# Tuning a nanobody against a chemoreceptor zinc-binding domain

The surface this nanobody covers is helical, mixing exposed lysines and acidic side chains with hydrophobic patches. It belongs to a chemoreceptor zinc-binding domain-containing protein from Persephonella sp.

Target sequence: MKNENEILNEIDIYISYHLICLNKLIKAFNGKTKPELTDCHSCPFGKKFNELKNINHLSAKIKTFINEIDNIHCDFHHVTYTASKEGLSWEKLEKLNKISDLLVLKLLKLKMIIKNSN

Starting nanobody: QVQLVESGGGLVQAGGSLRLSCAASRRLSDYYTMAWFRQAPGKEREFVAKIRWLTDRTTYGDSVKGRFTISRDKGKNTVYLQMDSLKPEDTAVYYCAAQDLLRVPDSNDPYQYWGQGTQVTVSS

In silico complex, binder last:
């Protein structure tokens, strides 16, 4: 279905989706907008990324790594949902930054693992 | 490098409750996921519950949803499993496991550290 190059290009798009979302939350923290609330599998990232689990030619190791990334992404949404109910505090922003750093790092590592599987 | 020690297992009547604890040998970073698994004789190991150390976000296996609650105490470096409404089919050895999310999985098992297990027996 998807070839290796298509998956690698999608990972770059996933990083972009996440960074745009983080910027929207920073703007909400500054009082300029309200945070958008979505389930972690209903957002553009979540829908597309979760489907990677079903690609048959990916190894079990890669699929496990994809599942890890999906769970980290859902951590991000968990904190944004909590912030929508309790307010976006400095503590919550620090959590979001840590999750974001981990998410981007894991996405870049996924690219390397897929490239090296050639 | 991280040692995990489970406690709180035992024999309990159906419908009863138990609380399991798992103490880690060192302070866990915010990049850990902690989990409980169980294995009954002759069966494959089954996921029970997991918790993200940083965010407290939890996930449960279908067979235990609504009956079991995972929690953690960062100060005590401990994860807990509260098991309510116990059934004979919950009888198993319960294992605590830890995943350092900064590590790349070596295999299709993301958990690097495992406890020795604690027996839970639910009599009818």
């Amino acid at each position: 279905m998807k070839n290796e190059n298509e998956i690698l290009n999608e990972i770059d798009i996933y990083i972009s989706y996440h960074l745009i979302c983080l910027n929207k939350l920073i703007k909400a923290f500054n009082g300029k907008t309200k945070p958008e609330l979505t389930d972690c599998h209903s957002c553009p990232f979540g829908k597309k990324f979760n489907e990677l689990k079903n690609i048959n030619h990916l190894s079990a190791k890669i699929k496990t790594f994809i599942n890890e990334i999906d769970n980290i992404h859902c951590d991000f949404h968990h904190v944004t949902y909590t912030a929508s109910k309790e307010g976006l505090s400095w503590e919550k922003l620090e959590k979001l930054n840590k999750i974001s750093d981990l998410l981007v790092l894991k996405l870049l590592k996924l690219k390397m693992i897929i490239k090296n599987s050639n | 490098q991280v040692q995990l020690v489970e406690s709180g297992g035992g024999l309990v009547q159906a419908g009863g409750s138990l609380r399991l604890s798992c103490a880690a040998s060192r302070r866990l970073s915010d990049y850990y996921t902690m989990a409980w698994f169980r294995q009954a004789p002759g069966k494959e190991r089954e996921f029970v519950a997991k918790i993200r150390w940083l965010t407290d976000r939890t996930t449960y296996g279908d067979s235990v949803k609504g009956r079991f609650t995972i929690s953690r105490d960062k100060g005590k470096n401990t994860v807990y499993l509260q098991m309510d409404s116990l059934k004979p089919e919950d009888t198993a050895v319960y294992y605590c496991a830890a995943q350092d999310l900064l590590r790349v999985p070596d295999s299709n098992d993301p958990y690097q550290y495992w406890g020795q297990g604690t027996q839970v027996t639910v009599s009818s």

All structures and outcomes here come from computation, not experiment. Numbering runs sequentially along each chain. Residues are the binder's unless marked as the target's; both chains have an L102.

Initially, CDR1 meets target K98 and L102, CDR2 surrounds target D75, and CDR3 reaches from target A60 across to target K109. Each variant is built on and compared with the incumbent, the best design so far.

## Y31R, T55R, L102W

With these swaps, is the binder predicted to become less sticky toward the target? Yes, far less sticky.

In the incumbent, Y31 rests on target L102, T55 hydrogen-bonds to target D75, and the binder's L102 backbone bonds to target K109. The variant has no reliable pose. An arginine against the target's leucine may be a poor match, but the cause is unresolved.

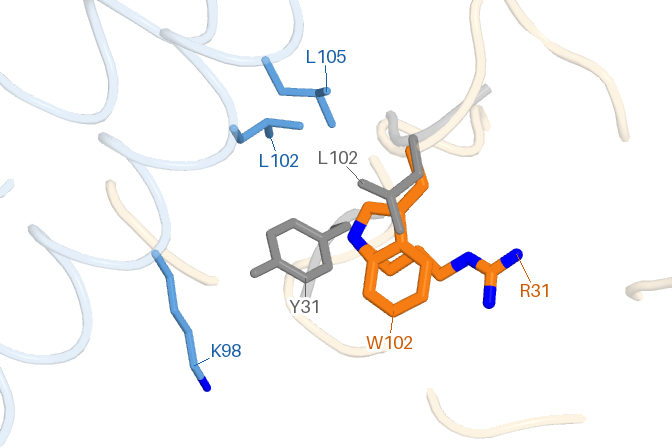
L102W and Y31R, overlaid on the incumbent's pose near target K98, L102 and L105, with old side chains gray, new ones orange and target residues blue. These views use one predicted model apiece and draw its polar contacts as dashes; the description keeps to bonds found in a majority of the models.

## R52G, R57I, R103Y, S107K

What is the computed consequence for binding? It is reduced.

R52 and R57 both form salt bridges with target D75. G52 makes no lasting contact, while I57 lies against target D75 and H78 without a charge to offer. Y103 only grazes the target, and K107 finds no steady partner. The lost charge pairing is a likely cost.

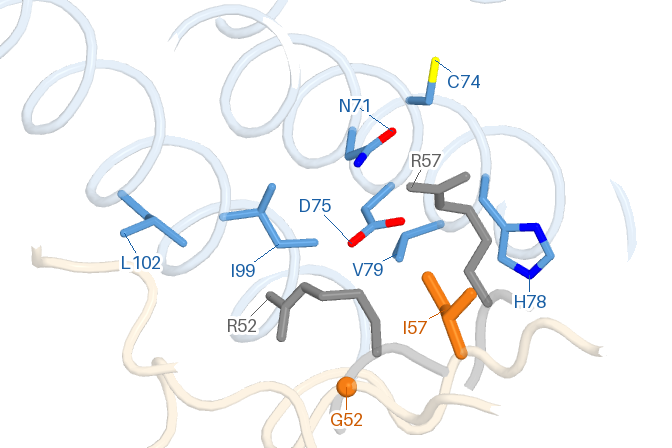
R57I and R52G around target N71, C74, D75 and H78.

## D30W, L54N, P105D, D106Q

Is this combination expected to favour binding? No, it is strongly unfavourable.

The swaps remove D30's salt bridge to target K98, the leucine lying against target K95, K98 and I99, and the proline against target T64, F65 and E68. Polar replacements may suit those packing sites poorly, though no dependable pose shows what they do.

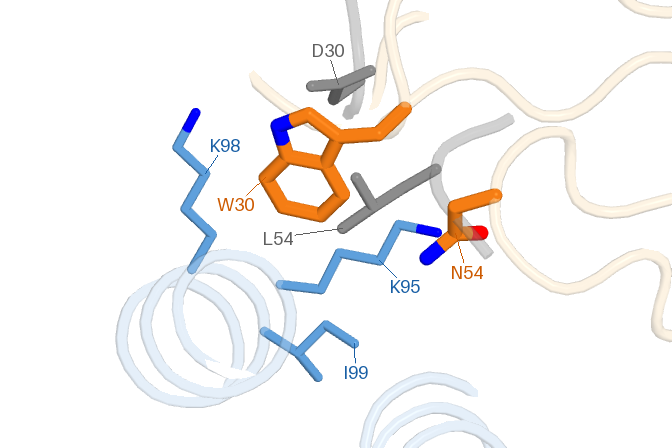
L54N and D30W beside target K95, K98 and I99.

## D56G, R57G, D106S

Does the modelled binder lose stickiness with these swaps? Yes, a great deal.

D56 and D106 have little contact to lose. R57, however, pairs with target D75, bonds to the target's N71 backbone and lies along target C74 and H78. Glycine keeps none of this, and two new glycines may also loosen CDR2.

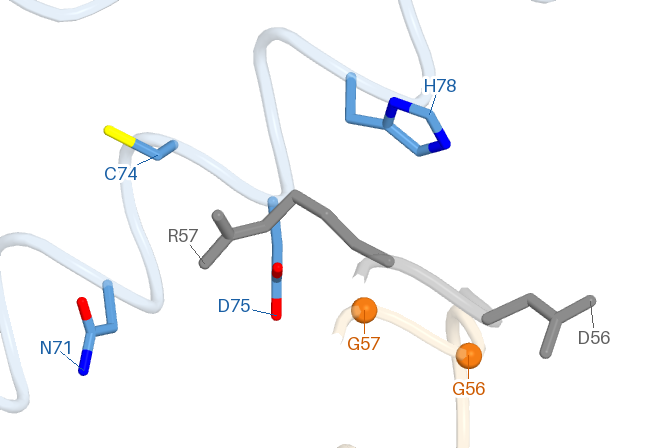
R57G and D56G near target N71, C74, D75 and H78.

## R52K, Q99A, L101I

How does predicted binding respond to this variant? It falls sharply.

In the incumbent, R52 pairs with target D75, Q99 hydrogen-bonds to target E68, and L101 sits against target L102. Alanine cannot make that side-chain bond, and the other swaps alter shape despite conserving chemistry. Without a trustworthy pose, their effects remain unclear.

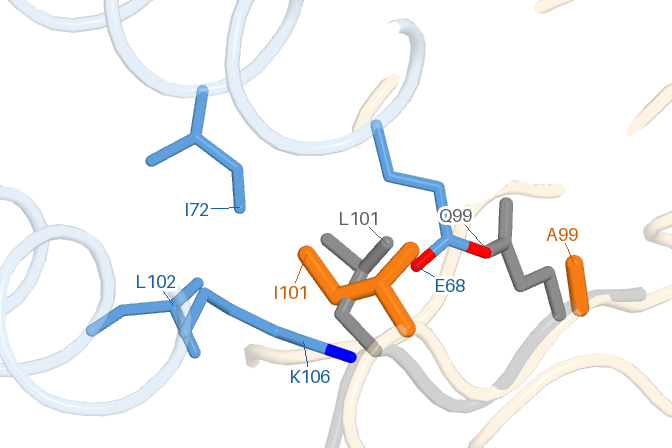
L101I and Q99A with target E68, I72, L102 and K106.

## L101W, S107Y, N108Y

Are these aromatic swaps favourable for computed binding? No, they are unfavourable.

W101 keeps the leucine's contacts and Y107 settles against target K61, but Y108 loses hold of target A60 and T64. Backbone bonds from L102 and R103 to target K109 and K106 also disappear, suggesting that the added bulk shifts CDR3.

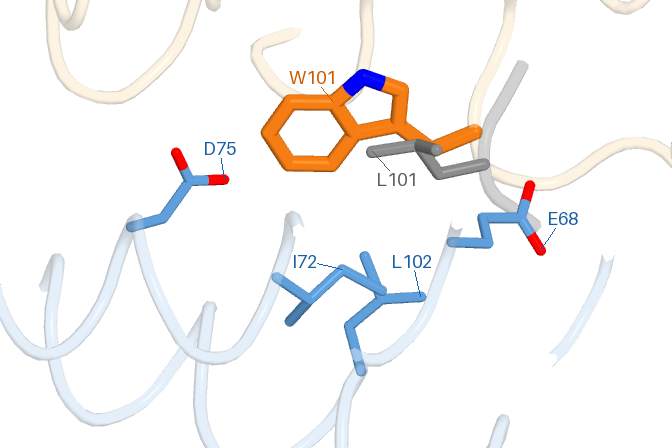
L101W among target E68, I72, D75 and L102.

## K50R, R52L, R57Y, P110R

Is this variant expected to be less sticky? Yes, much less.

Both arginines that pair with target D75 are replaced, as is the proline touching target T64, while K50 only brushes target N71 to begin with. The variant cannot be placed with confidence, so its new contacts are unknown.

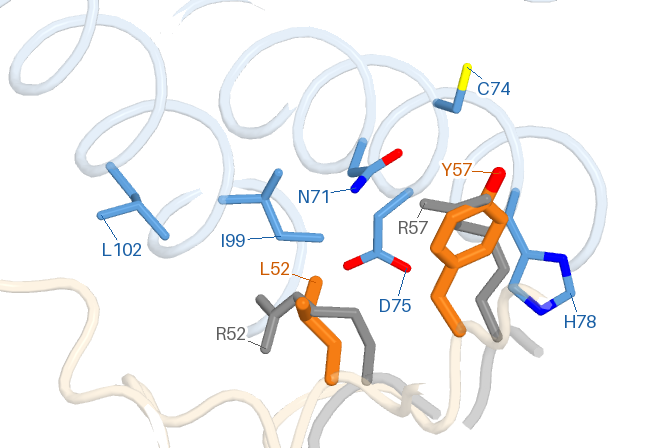
R57Y and R52L near target N71, C74, D75 and H78.

## R52I, R57S, N108D

What happens to modelled binding here? It is greatly reduced.

Again target D75 loses both positive partners, and position 108 brings a negative charge to where asparagine meets target A60 and T64. Either could hurt, but no credible pose emerges to separate them.

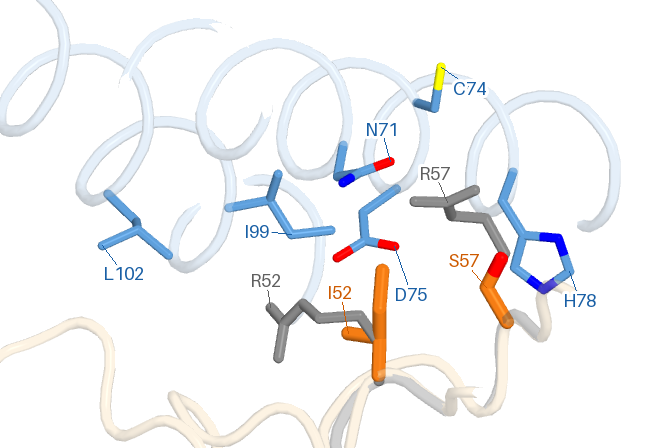
R57S and R52I, overlaid on the incumbent's pose by target N71, D75 and H78.

## D30I, R57K, P105R

Do the predictions count this change as favourable for binding? No, as very unfavourable.

Isoleucine cannot pair with target K98, lysine lacks the flat guanidinium group of R57, and a long cation replaces the proline against target F65. These are possible causes only, since the variant's placement is uncertain.

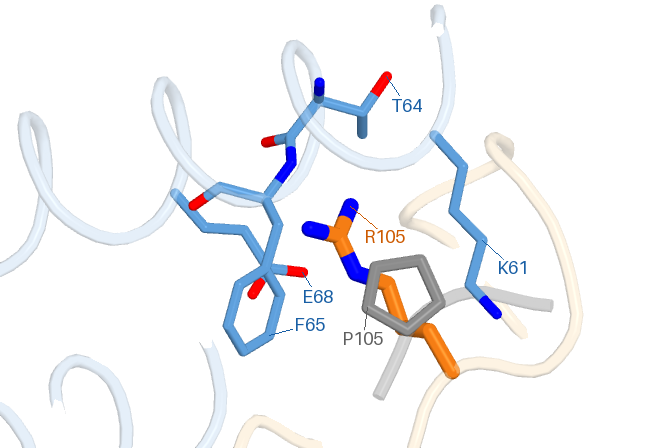
P105R, overlaid on the incumbent's pose by target K61, T64, F65 and E68.

## R57T, D106E, P110I

Does predicted stickiness drop with these swaps? Yes, it drops.

Of the arginine's contacts, T57 retains only target H78. E106 has no steady partner, and I110 touches target E68 where proline touches target T64. Threonine is probably too short to cover the arginine's patch.

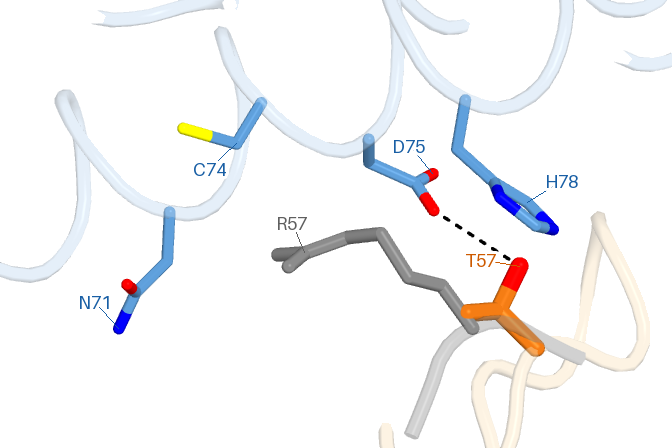
R57T beside target N71, C74, D75 and H78.

## R57Y, L102V, N108P

What is the expected effect on binding? It is enhanced, and this variant replaces the starting design as incumbent.

Y57 gives up a salt bridge but still covers target C74, D75 and H78, suggesting that a broad, flat side chain serves here while R52 supplies the charge. V102 and P108 preserve their predecessors' contacts, and proline may stiffen the loop. Elsewhere, T59 gains a hydrogen bond to target N71 and V104 reaches target K109, while L54 leaves target I99. No single swap can take the credit.

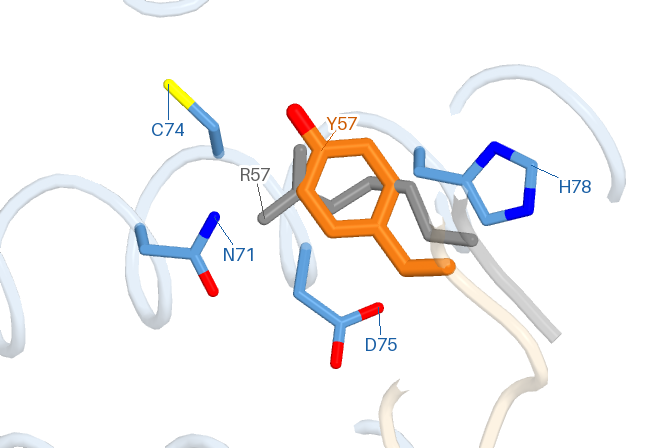
R57Y with target N71, C74, D75 and H78.

## Y57T, Q99T, P108E, P110L

Is the binder computed to be less sticky after these swaps? Yes, by a wide margin.

They remove the ring over target H78, the glutamine bonded to target E68, and both prolines beside target T64. Lost packing and a floppier CDR3 are plausible, though there is no reliable pose to check.

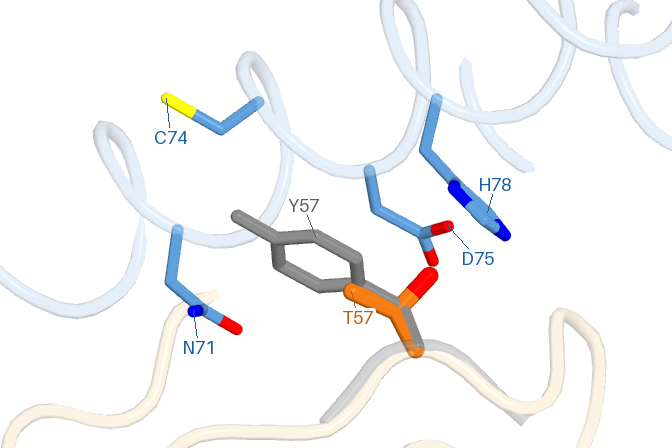
Y57T, overlaid on the incumbent's pose by target N71, C74, D75 and H78.

## R52G, Y57S, P108S

How does modelled binding fare with these smaller residues? It is much reduced.

S57 hydrogen-bonds to target D75, but the tyrosine's packing and R52's salt bridge vanish, along with hydrogen bonds from T55 and T59. S108 keeps the backbone bond to target T64 yet leaves target A60. The new bond apparently cannot repay these losses.

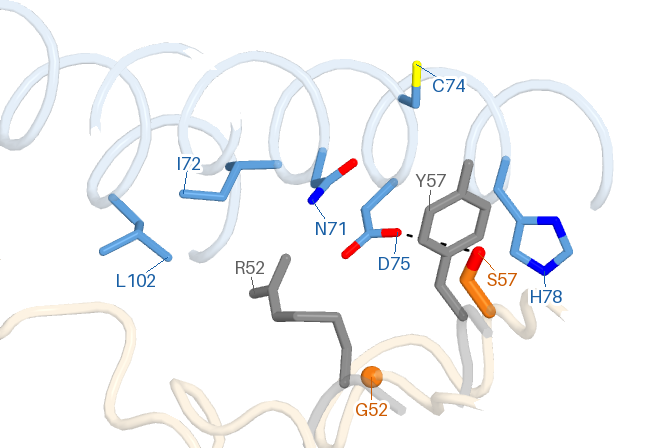
Y57S and R52G around target N71, C74, D75 and H78.

## K50R, T59N, V102L, P105N

Is this set predicted to be favourable for binding? Yes, and it becomes the incumbent.

R50 brushes target N71 as lysine does, and N59 keeps the hydrogen bond there. The restored L102 lacks valine's backbone bond to target K109, N105 gives up target F65, and R52 packs less against target D75 while keeping its salt bridge. These contacts do not explain the gain.

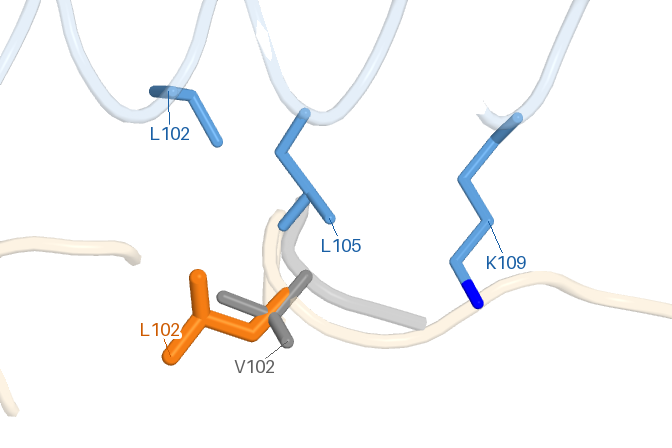
The binder's V102L near target L102, L105 and K109.

## D30E, R52L, N105Y, P108D

Should we expect a less sticky binder from these swaps? Yes, a far less sticky one is predicted.

Leucine cannot reproduce R52's bonds to target N71 and D75, and aspartate replaces the proline against target A60. E30 lengthens the partner of target K98, while Y105 adds bulk near target K61. No convincing pose reveals which matters most.

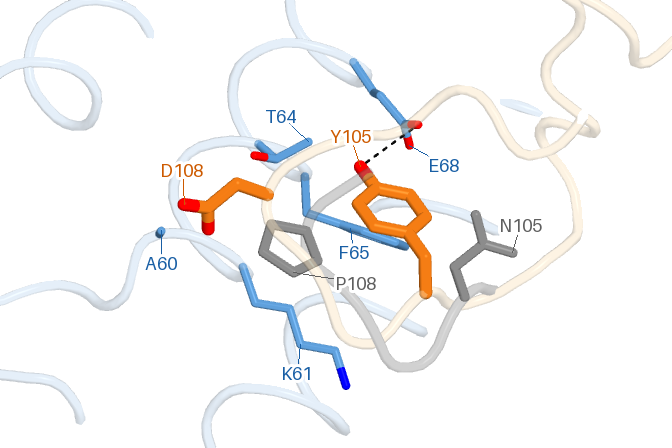
P108D and N105Y beside target A60, K61, T64 and F65.

## K50R, R57Y, T59N, P105N and N108P together

The best design overall carries these net swaps and is predicted to bind better than the start.

Final nanobody: QVQLVESGGGLVQAGGSLRLSCAASRRLSDYYTMAWFRQAPGKEREFVARIRWLTDYTNYGDSVKGRFTISRDKGKNTVYLQMDSLKPEDTAVYYCAAQDLLRVNDSPDPYQYWGQGTQVTVSS

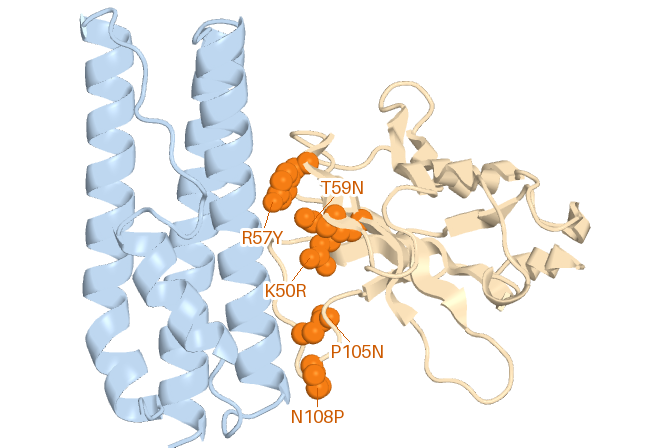
The final complex, with the target pale blue, the binder pale orange and side chains that differ from the start as orange spheres.

## What this target wants

The predictions favour a CDR2 built around target D75: arginine at 52 for the salt bridge, threonine at 55 for a hydrogen bond, and a broad side chain such as tyrosine at 57, also covering target C74 and H78. Nearby, L54 lies along target lysines, a small polar residue at 59 bonds to target N71, and D30 pairs with target K98.

They also favour hydrophobic cover, with Y31 and L101 on target L102 and V104 on target F65, supported by Q99 bonding to target E68 and prolines at 108 and 110 beside target T64.

They disfavour replacing R52 or D30, putting a small residue at 57, placing an acid at 108, and crowding CDR3 with aromatics. Because the swaps always come in groups, each of these preferences is an inference.